Nanobody variants against a bacterial nucleotidyltransferase substrate binding protein-like protein

An aspartate sat in a loop of this bacterial target, offering both its side chain and its backbone for hydrogen bonds. Beside it, helices formed a hydrophobic patch rimmed with charged residues. That was the site on the nucleotidyltransferase substrate binding protein-like protein that our nanobody faced. Every structure and every verdict on binding here came from computation, and none from measurement.

The target: MYDLSLLKEKLQQINDALSRIEKRSSAVKAPADFMKTDANQDKLDAIAMLLIAIGESFKKIDKETEGSFLKKYPEIDWKGVIGVRHVLAHDYFDIDVEEIYKICKQDIPVLRKVISRMLSEMK

The starting nanobody: QVQLVETGGGLVQPGGSLRLSCTASGYPFEFSSMNWVRQAPGKGLEWLSGISSEGDDTYYVDSVKGRFTISRDNAKNTLYLQMNSLQPDDTAVYFCARGPWAMPDTEDFAYWGQGTQVTVSS

The predicted pose of the binder on its target:
């Protein structure tokens, strides 16, 4: 059995990172908006780093729980979440702005709902 | 550029079979779930089937379960739909779509193919 208290803390840290992504993407209405100013490009870079950190955090959770925790939530394609770094750029300096925009607007809200359910079920 | 190209549609008699292919490019195909949807004449989009990034989880709408089989070959960046026991009601344009993290997901697809026409007529 893995330590539920530590797992809960990691999920809360992920939830905080998701909130930071939402704040940085809230004023962006189209993928091209990310490229309009240096400030928006800084937000894009921060979002990419937060997404990578979230993926790595779930990878560690999956490893530490020996695959037994995330599989309880099959409505999420966890390989896609864990491997997000592979879809964020075509190479080191060619960030996929369209993909990041899609993730921010479509995927992040769903993941937040699942994390809320995880936390509620761990009581 | 993300591109999805469907092939394999055509005209078939009731009870016949077709195999659709969807070739993906412009992204690492193996890290995304994939879906098949169709649009019959004068109708909205109907989600049919989904498959996880590794291909180990598959999902079907009840109307095609047992007749259609979704599969993928990540080495070839290709998604497949084997359609058996086709009926006139299966007549539609068939699209592949790159899925989000949610599985199964019938609400939002950010990347779509051009579609391939399947016509089932006696």
């Amino acid at each position: 059995m893995y330590d539920l208290s530590l797992l809960k803390e990691k999920l809360q840290q992920i939830n905080d990172a998701l909130s930071r992504i939402e704040k940085r993407s809230s004023a962006v209405k189209a993928p091209a908006d990310f490229m309009k100013t240096d400030a928006n490009q800084d937000k894009l870079d921060a979002i990419a780093m937060l997404l990578i950190a979230i993926g790595e955090s779930f990878k560690k959770i999956d490893k530490e729980t020996e695959g037994s925790f995330l599989k309880k939530y099959p409505e999420i394609d966890w390989k896609g979440v864990i491997g997000v770094r592979h879809v964020l750029a075509h190479d080191y300096f060619d960030i996929d702005v369209e993909e990041i925009y899609k993730i921010c607007k479509q995927d992040i809200p769903v993941l937040r709902k699942v994390i809320s359910r995880m936390l509620s079920e761990m009581k | 550029q993300v591109q999805l190209v469907e092939t394999g549609g055509g005209l078939v008699q009731p009870g016949g079979s077709l195999r659709l292919s969807c070739t993906a490019s412009g992204y690492p195909f193996e890290f995304s779930s994939m879906n098949w949807v169709r649009q019959a004449p004068g109708k909205g989009l109907e989600w049919l089937s989904g498959i996880s990034s590794e291909g180990d989880d598959t999902y079907y709408v009840d109307s095609v379960k047992g007749r259609f089989t979704i599969s993928r070959d990540n080495a070839k960046n290709t998604l497949y739909l084997q359609m058996n026991s086709l009926q006139p009601d299966d007549t539609a344009v068939y699209f592949c779509a790159r899925g989000p993290w949610a599985m199964p997901d019938t609400e939002d697809f950010a990347y779509w193919g051009q579609g391939t026409q399947v016509t089932v007529s006696s």

Residues are numbered sequentially along each chain, not by an antibody scheme. The aspartate was the target's Asp77, and in the starting model all three binder loops met it, through Ser33 in CDR1, Ser53 in CDR2 and Trp101 in CDR3. Every replacement was made in the binder, and each mutant was compared with its parent, the best design up to that point.

1. We began with Gly26His/Trp101Asn. Gly26, in CDR1, had no steady contact. Trp101 lay against the target's Gly80, Val81, Val84, Ile103, Asp107, Ile108 and Leu111, with backbone hydrogen bonds to Asp77 and Asp107. The mutant was predicted to bind more weakly. It gave no reliable pose. A small amide would probably cover that patch poorly, but the two replacements could not be judged separately.

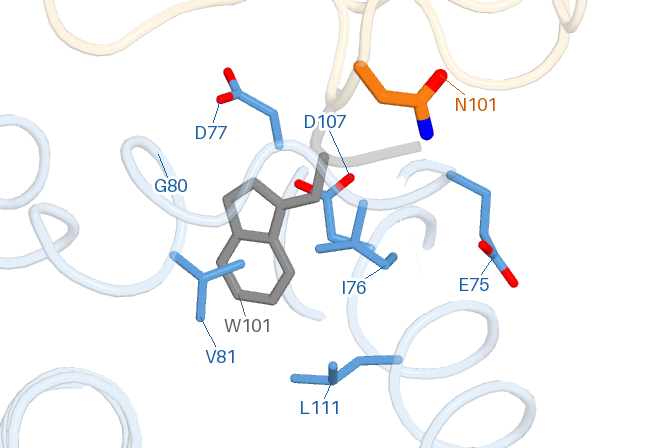
Trp101Asn is laid onto the parent's pose, with the old side chain gray, the new one orange, and target residues including Asp77, Val81 and Leu111 blue. Dashes in these pictures mark polar contacts in a single prediction; a bond that most other predictions lack is treated as absent in the text.

2. Met103Val changed a CDR3 residue that rested on the target's Asp77 and paired backbones with its Glu75. Predicted binding was weaker, and the binder could not be placed with confidence. Valine branches close to the backbone and may have strained this part of the loop.

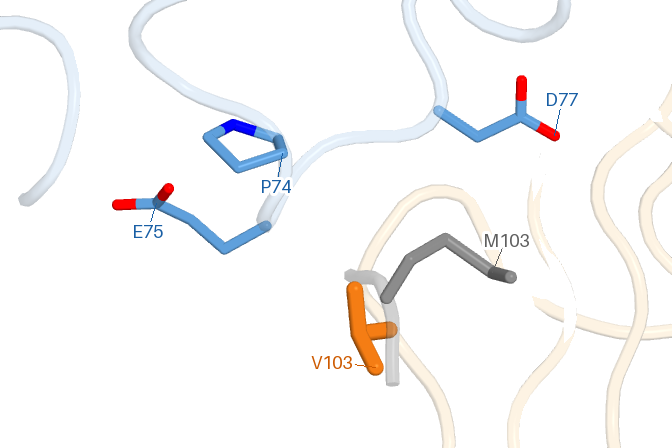
Met103Val is shown with the target's Pro74, Glu75 and Asp77.

3. Next door, Ala102Ile enlarged a side chain that touched the target's Val110. This mutant was predicted to bind about as tightly as the parent, which stayed. Isoleucine reached the target's Asp107 as well as Val110, while the binder's Met103 came off target Asp77, so gain and loss may have cancelled.

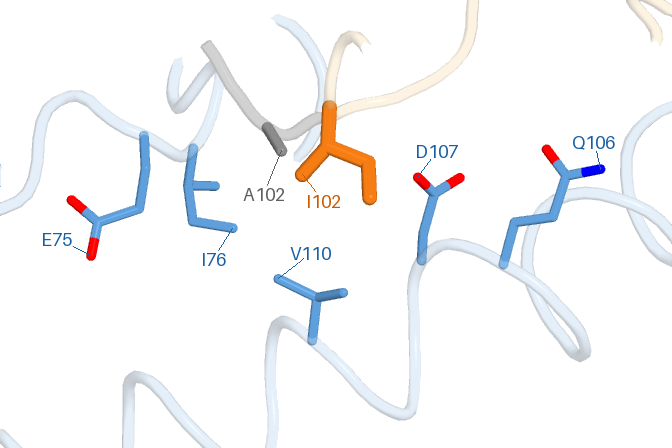
Ala102Ile is shown near the target's Gln106, Asp107 and Val110.

4. Glu54Gln/Gly99Glu altered two loops. Glu54, in CDR2, leaned on the target's Lys79 and formed a salt bridge with it, while Gly99, in CDR3, had no lasting contact. The pair was predicted to bind more weakly. With no dependable pose, the cause stayed open: perhaps the lost charge, perhaps a loop that needed its glycine.

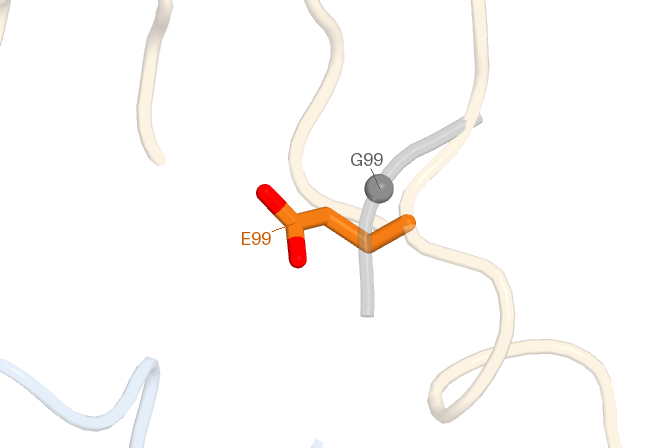
Gly99Glu is laid onto the parent's pose, with no target residue near enough to draw.

5. Asp57Asn removed a charge from a CDR2 position with no steady target contact. The mutant was predicted to bind far more tightly and became the parent. Yet Asn57 only grazed the target's Pro74, the binder's Glu54 lost its salt bridge, and its Met103 lost contacts with target Glu75 and Asp77. The contacts did not explain the gain. One possibility was less repulsion from that acidic target loop.

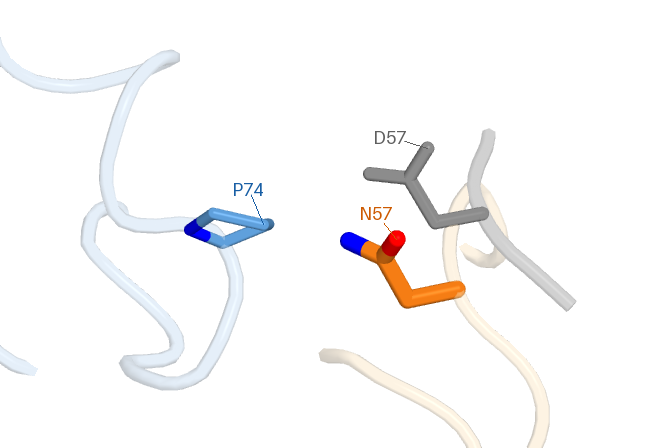
Asp57Asn is shown beside the target's Pro74.

6. In Phe31Tyr/Ser53Gly, the old CDR1 ring lay on the target's Lys79, Gly83 and His86, and the serine touched Lys79 and hydrogen bonded to Asp77 through both backbone and side chain. The prediction was weaker binding. Tyrosine kept the ring's contacts, but glycine kept only the backbone bond, which made the missing serine side chain the likelier cause.

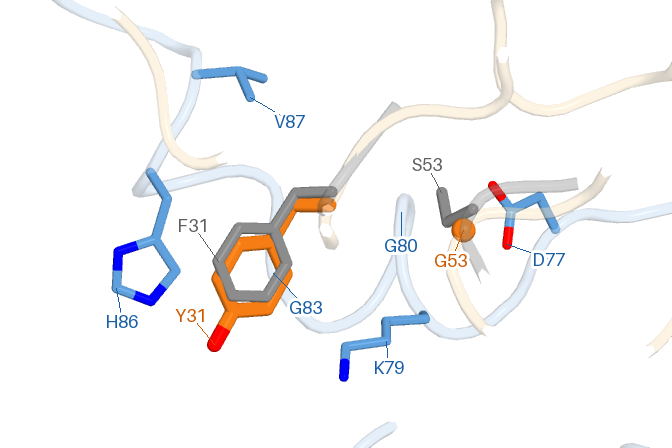
Phe31Tyr/Ser53Gly is shown with the target's Asp77, Lys79, Gly83 and His86.

7. Asp108Ser replaced a CDR3 residue that, in this parent, formed a salt bridge with the target's Lys102 and a backbone hydrogen bond to its Gln106. This one was predicted to bind more weakly. Serine held Lys102 by a hydrogen bond alone. New links from binder Glu30 to target Lys79 and from binder Met103 to target Glu75 apparently did not make up the difference.

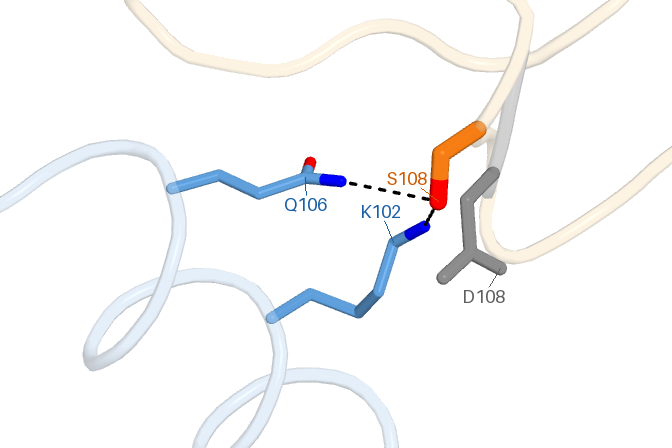
Asp108Ser is shown with the target's Lys102 and Gln106.

8. Trp101Ile exchanged the ring on the target's hydrophobic patch for a smaller aliphatic group. The mutant was predicted to bind far more weakly. Isoleucine kept both backbone hydrogen bonds, and the binder's Ala102 added one to target Asp107, but the target's Ile108 and Leu111 were out of reach. Being hydrophobic was evidently not enough, and the breadth of the indole probably mattered.

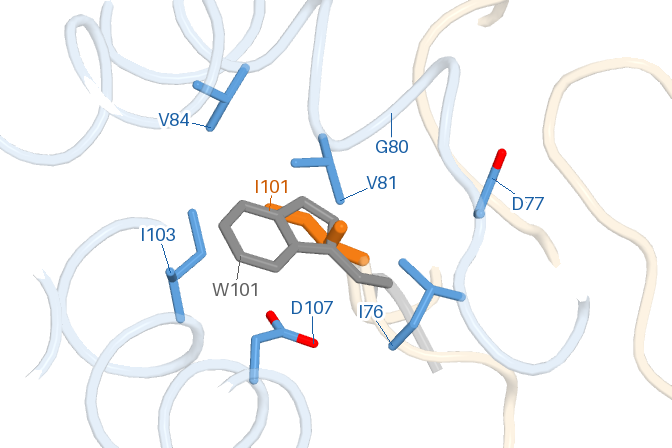
Trp101Ile is shown among the target's Val81, Val84, Ile103 and Asp107.

9. Ser52His/Trp101Ala changed a CDR2 serine that brushed the target's Asp77, together with the same tryptophan. Predicted binding fell sharply. His52 settled against the target's Glu75, Ile76 and Asp77, but Ala101 made no steady contact, and the binder's Asp108 and Tyr111 lost bonds to target Lys102 and Asp96. The new contacts seemed a poor trade for the vacated patch.

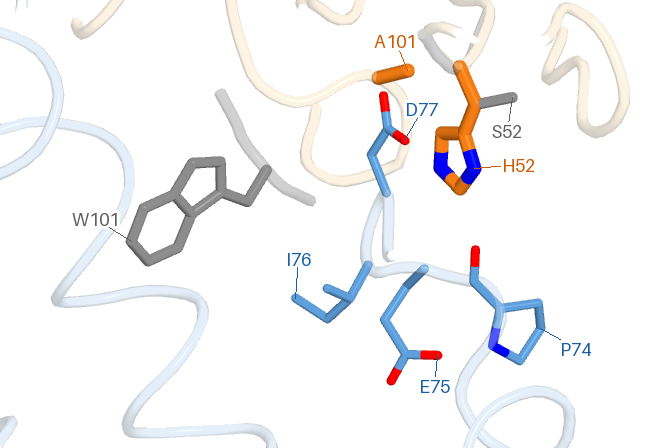
Ser52His/Trp101Ala is shown with the old binder laid onto the new pose, beside the target's Glu75, Ile76 and Asp77.

10. Gly26Tyr/Trp101Ser paired a glycine that now skimmed the target's His90 with the tryptophan on the patch. The result was predicted to bind far more weakly, and no trustworthy pose emerged. Loss of the indole was the likely reason, given the earlier mutants, though the tyrosine's share was unknown.

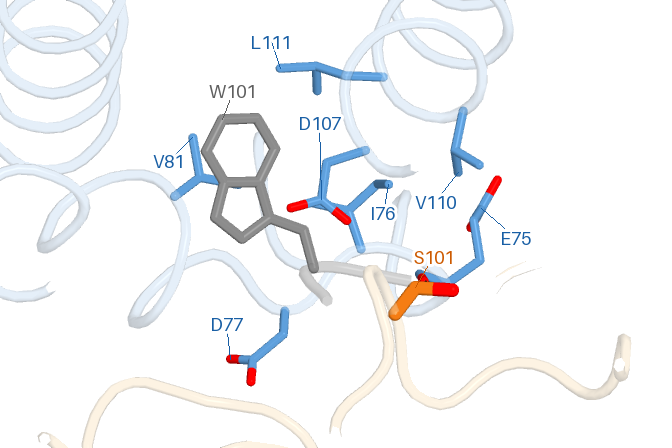
Trp101Ser is shown with the target's Asp77, Val81, Asp107 and Leu111.

11. Then came Glu54Asp/Pro100Ser. Glu54 rested on the target's Lys79, and Pro100, in CDR3, lightly touched its Gln106 and Asp107. The mutant was predicted to bind more tightly, and both replacements were carried forward. Ser100 hydrogen bonded to target Asp107. Asp54 scarcely reached Lys79, which formed a salt bridge with the binder's Glu30, while the binder's Asp108 lost its two bonds. The new hydroxyl may have helped, but neither replacement was tested alone.

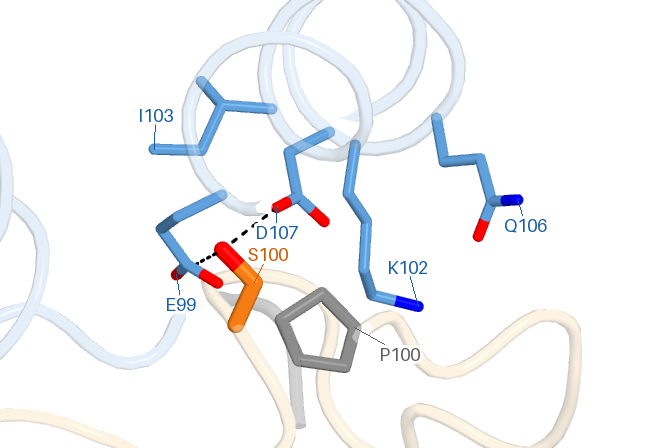
Pro100Ser is shown near the target's Ile103, Gln106 and Asp107.

12. Ser52Thr added a methyl group to the serine at the edge of the target's Asp77. Predicted binding was essentially unchanged, and the parent stood. Threonine sat more fully against Asp77, but a little packing on a charged residue presumably offered little.

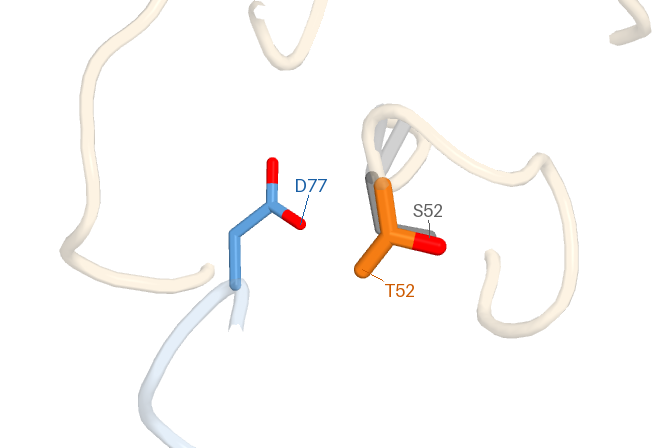
Ser52Thr is shown beside the target's Asp77.

13. Ser53Arg replaced the neighbouring serine, which made two hydrogen bonds to the target's Asp77. This mutant was predicted to bind far more weakly and had no reliable pose. Arginine might seem a natural partner for aspartate, but it was probably too long here. Together with the glycine mutant, this suggested a need for a small hydroxyl-bearing side chain.

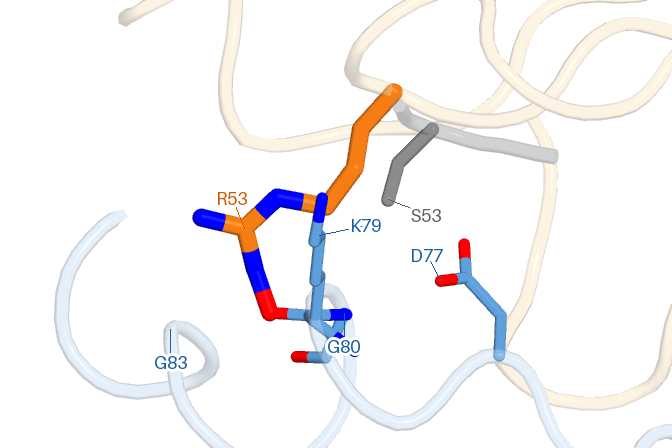
Ser53Arg is shown with the target's Asp77, Lys79, Gly80 and Gly83.

14. Ser100Thr added a methyl group to the serine bonded to the target's Asp107. Tighter binding was predicted, making this the new parent. Threonine kept the bond and also nestled against the target's Glu99, Lys102 and Ile103. The binder's Trp101 regained target Gly80, and its Asp105 bonded to target Gln106. The methyl seemed to fill spare room along the helix.

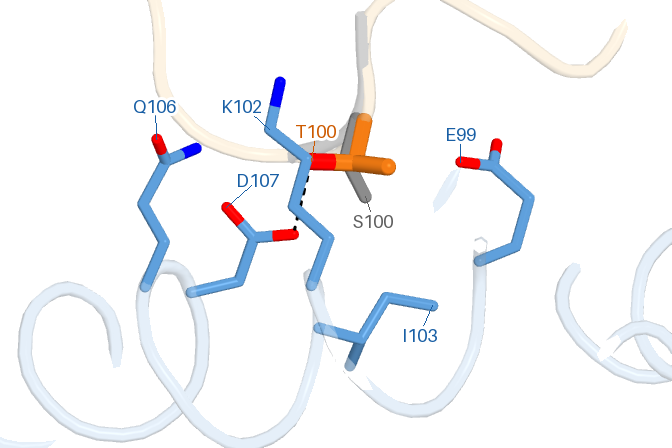
Ser100Thr is shown with the target's Glu99, Lys102, Ile103 and Asp107.

15. Phe31Tyr, now alone, put a hydroxyl on the ring lying across the target's Lys79, Gly83 and His86. It was predicted to bind much like the parent and was not kept. The ring's contacts held, although the binder's Ser53 slipped off Lys79. That tolerance pointed further toward Ser53Gly as the trouble in mutant 6, albeit on a different parent.

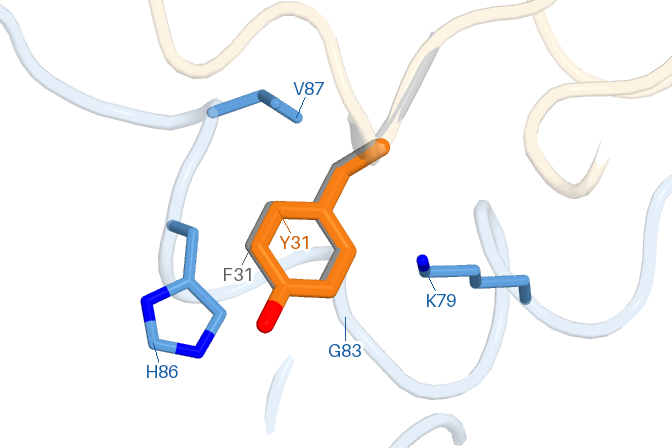
Phe31Tyr is shown with the target's Lys79, Gly83, His86 and Val87.

16. Tyr59Glu changed a CDR2 residue that hydrogen bonded to the backbone of the target's Pro74. The mutant was predicted to bind more weakly. Glutamate found no steady partner, and the binder's Glu107 lost its backbone bond to target Lys102. Losing the tyrosine's hold on the loop was a plausible cause.

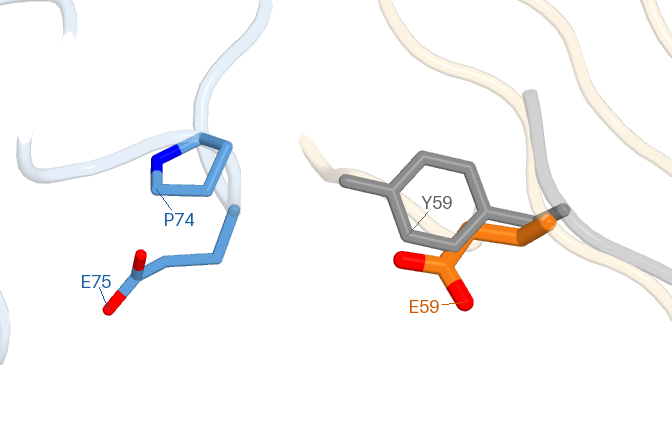
Tyr59Glu is shown beside the target's Pro74 and Glu75.

17. Glu30Phe/Asp54Tyr replaced two acids near the target's Lys79: Glu30, in CDR1, lay against it in a salt bridge, and Asp54 just reached it. Predicted binding stayed about level, so the parent remained. The pose, however, shifted. Phe30 met the target's Val84, Val87, Leu88, Ile95, Glu99, Ile100 and Ile103, and Tyr54 lay on its Lys79 and Gly80. The lost salt bridge and displaced CDR1 contacts may have offset all that new packing.

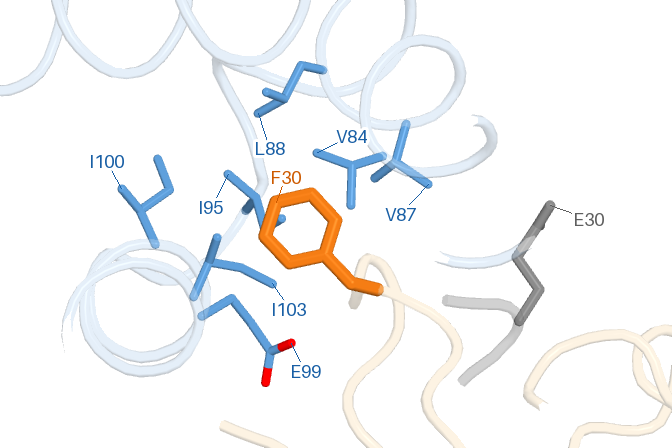
Glu30Phe is shown with the old binder laid onto the new pose, among the target's Val84, Val87, Leu88, Ile95 and Ile103.

18. In Ser32Tyr/Tyr59Ile, the CDR1 serine had glancing contacts with the target's Asp77, Val87 and Glu99, and the old tyrosine bonded to its Pro74. The pair was predicted to bind more weakly. Tyr32 rested on target Val87 and hydrogen bonded to Glu99, but Ile59 made no lasting contact. As in mutant 16, losing Tyr59 may have been costly, though Ser32Tyr was never tested alone.

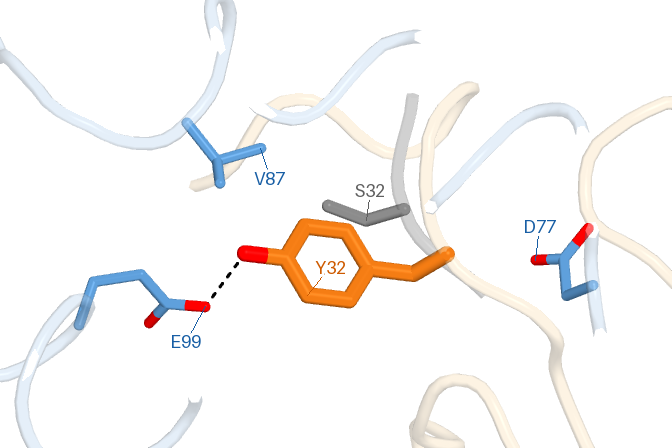
Ser32Tyr is shown with the target's Asp77, Val87 and Glu99.

The best design overall was mutant 14, which differed from the start by Glu54Asp/Asp57Asn/Pro100Thr. It was predicted to bind far more tightly than the starting nanobody, and its interface was modelled with confidence.

Its sequence: QVQLVETGGGLVQPGGSLRLSCTASGYPFEFSSMNWVRQAPGKGLEWLSGISSDGDNTYYVDSVKGRFTISRDNAKNTLYLQMNSLQPDDTAVYFCARGTWAMPDTEDFAYWGQGTQVTVSS

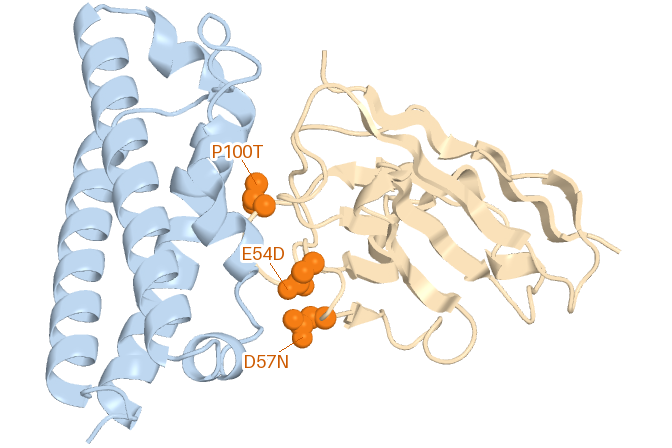
The whole final complex is shown with the target pale blue, the binder pale orange, and the side chains that differ from the start as orange spheres.

So what did this target want from a binder? At the centre, the predictions favored tryptophan at binder position 101, spanning the hydrophobic patch, with threonine at 100 packing on the helix and bonding to target Asp107. Along the target's acidic loop, they favored serine at 53 for Asp77, tyrosine at 59 for the Pro74 backbone, neutral asparagine over aspartate at 57, and methionine over valine at 103. Either phenylalanine or tyrosine served at 31, and aspartate was preferred to serine at 108, near target Lys102. The things to avoid, by these predictions, were a smaller side chain at 101, a long one such as arginine at 53, and an acid at 57 or 59.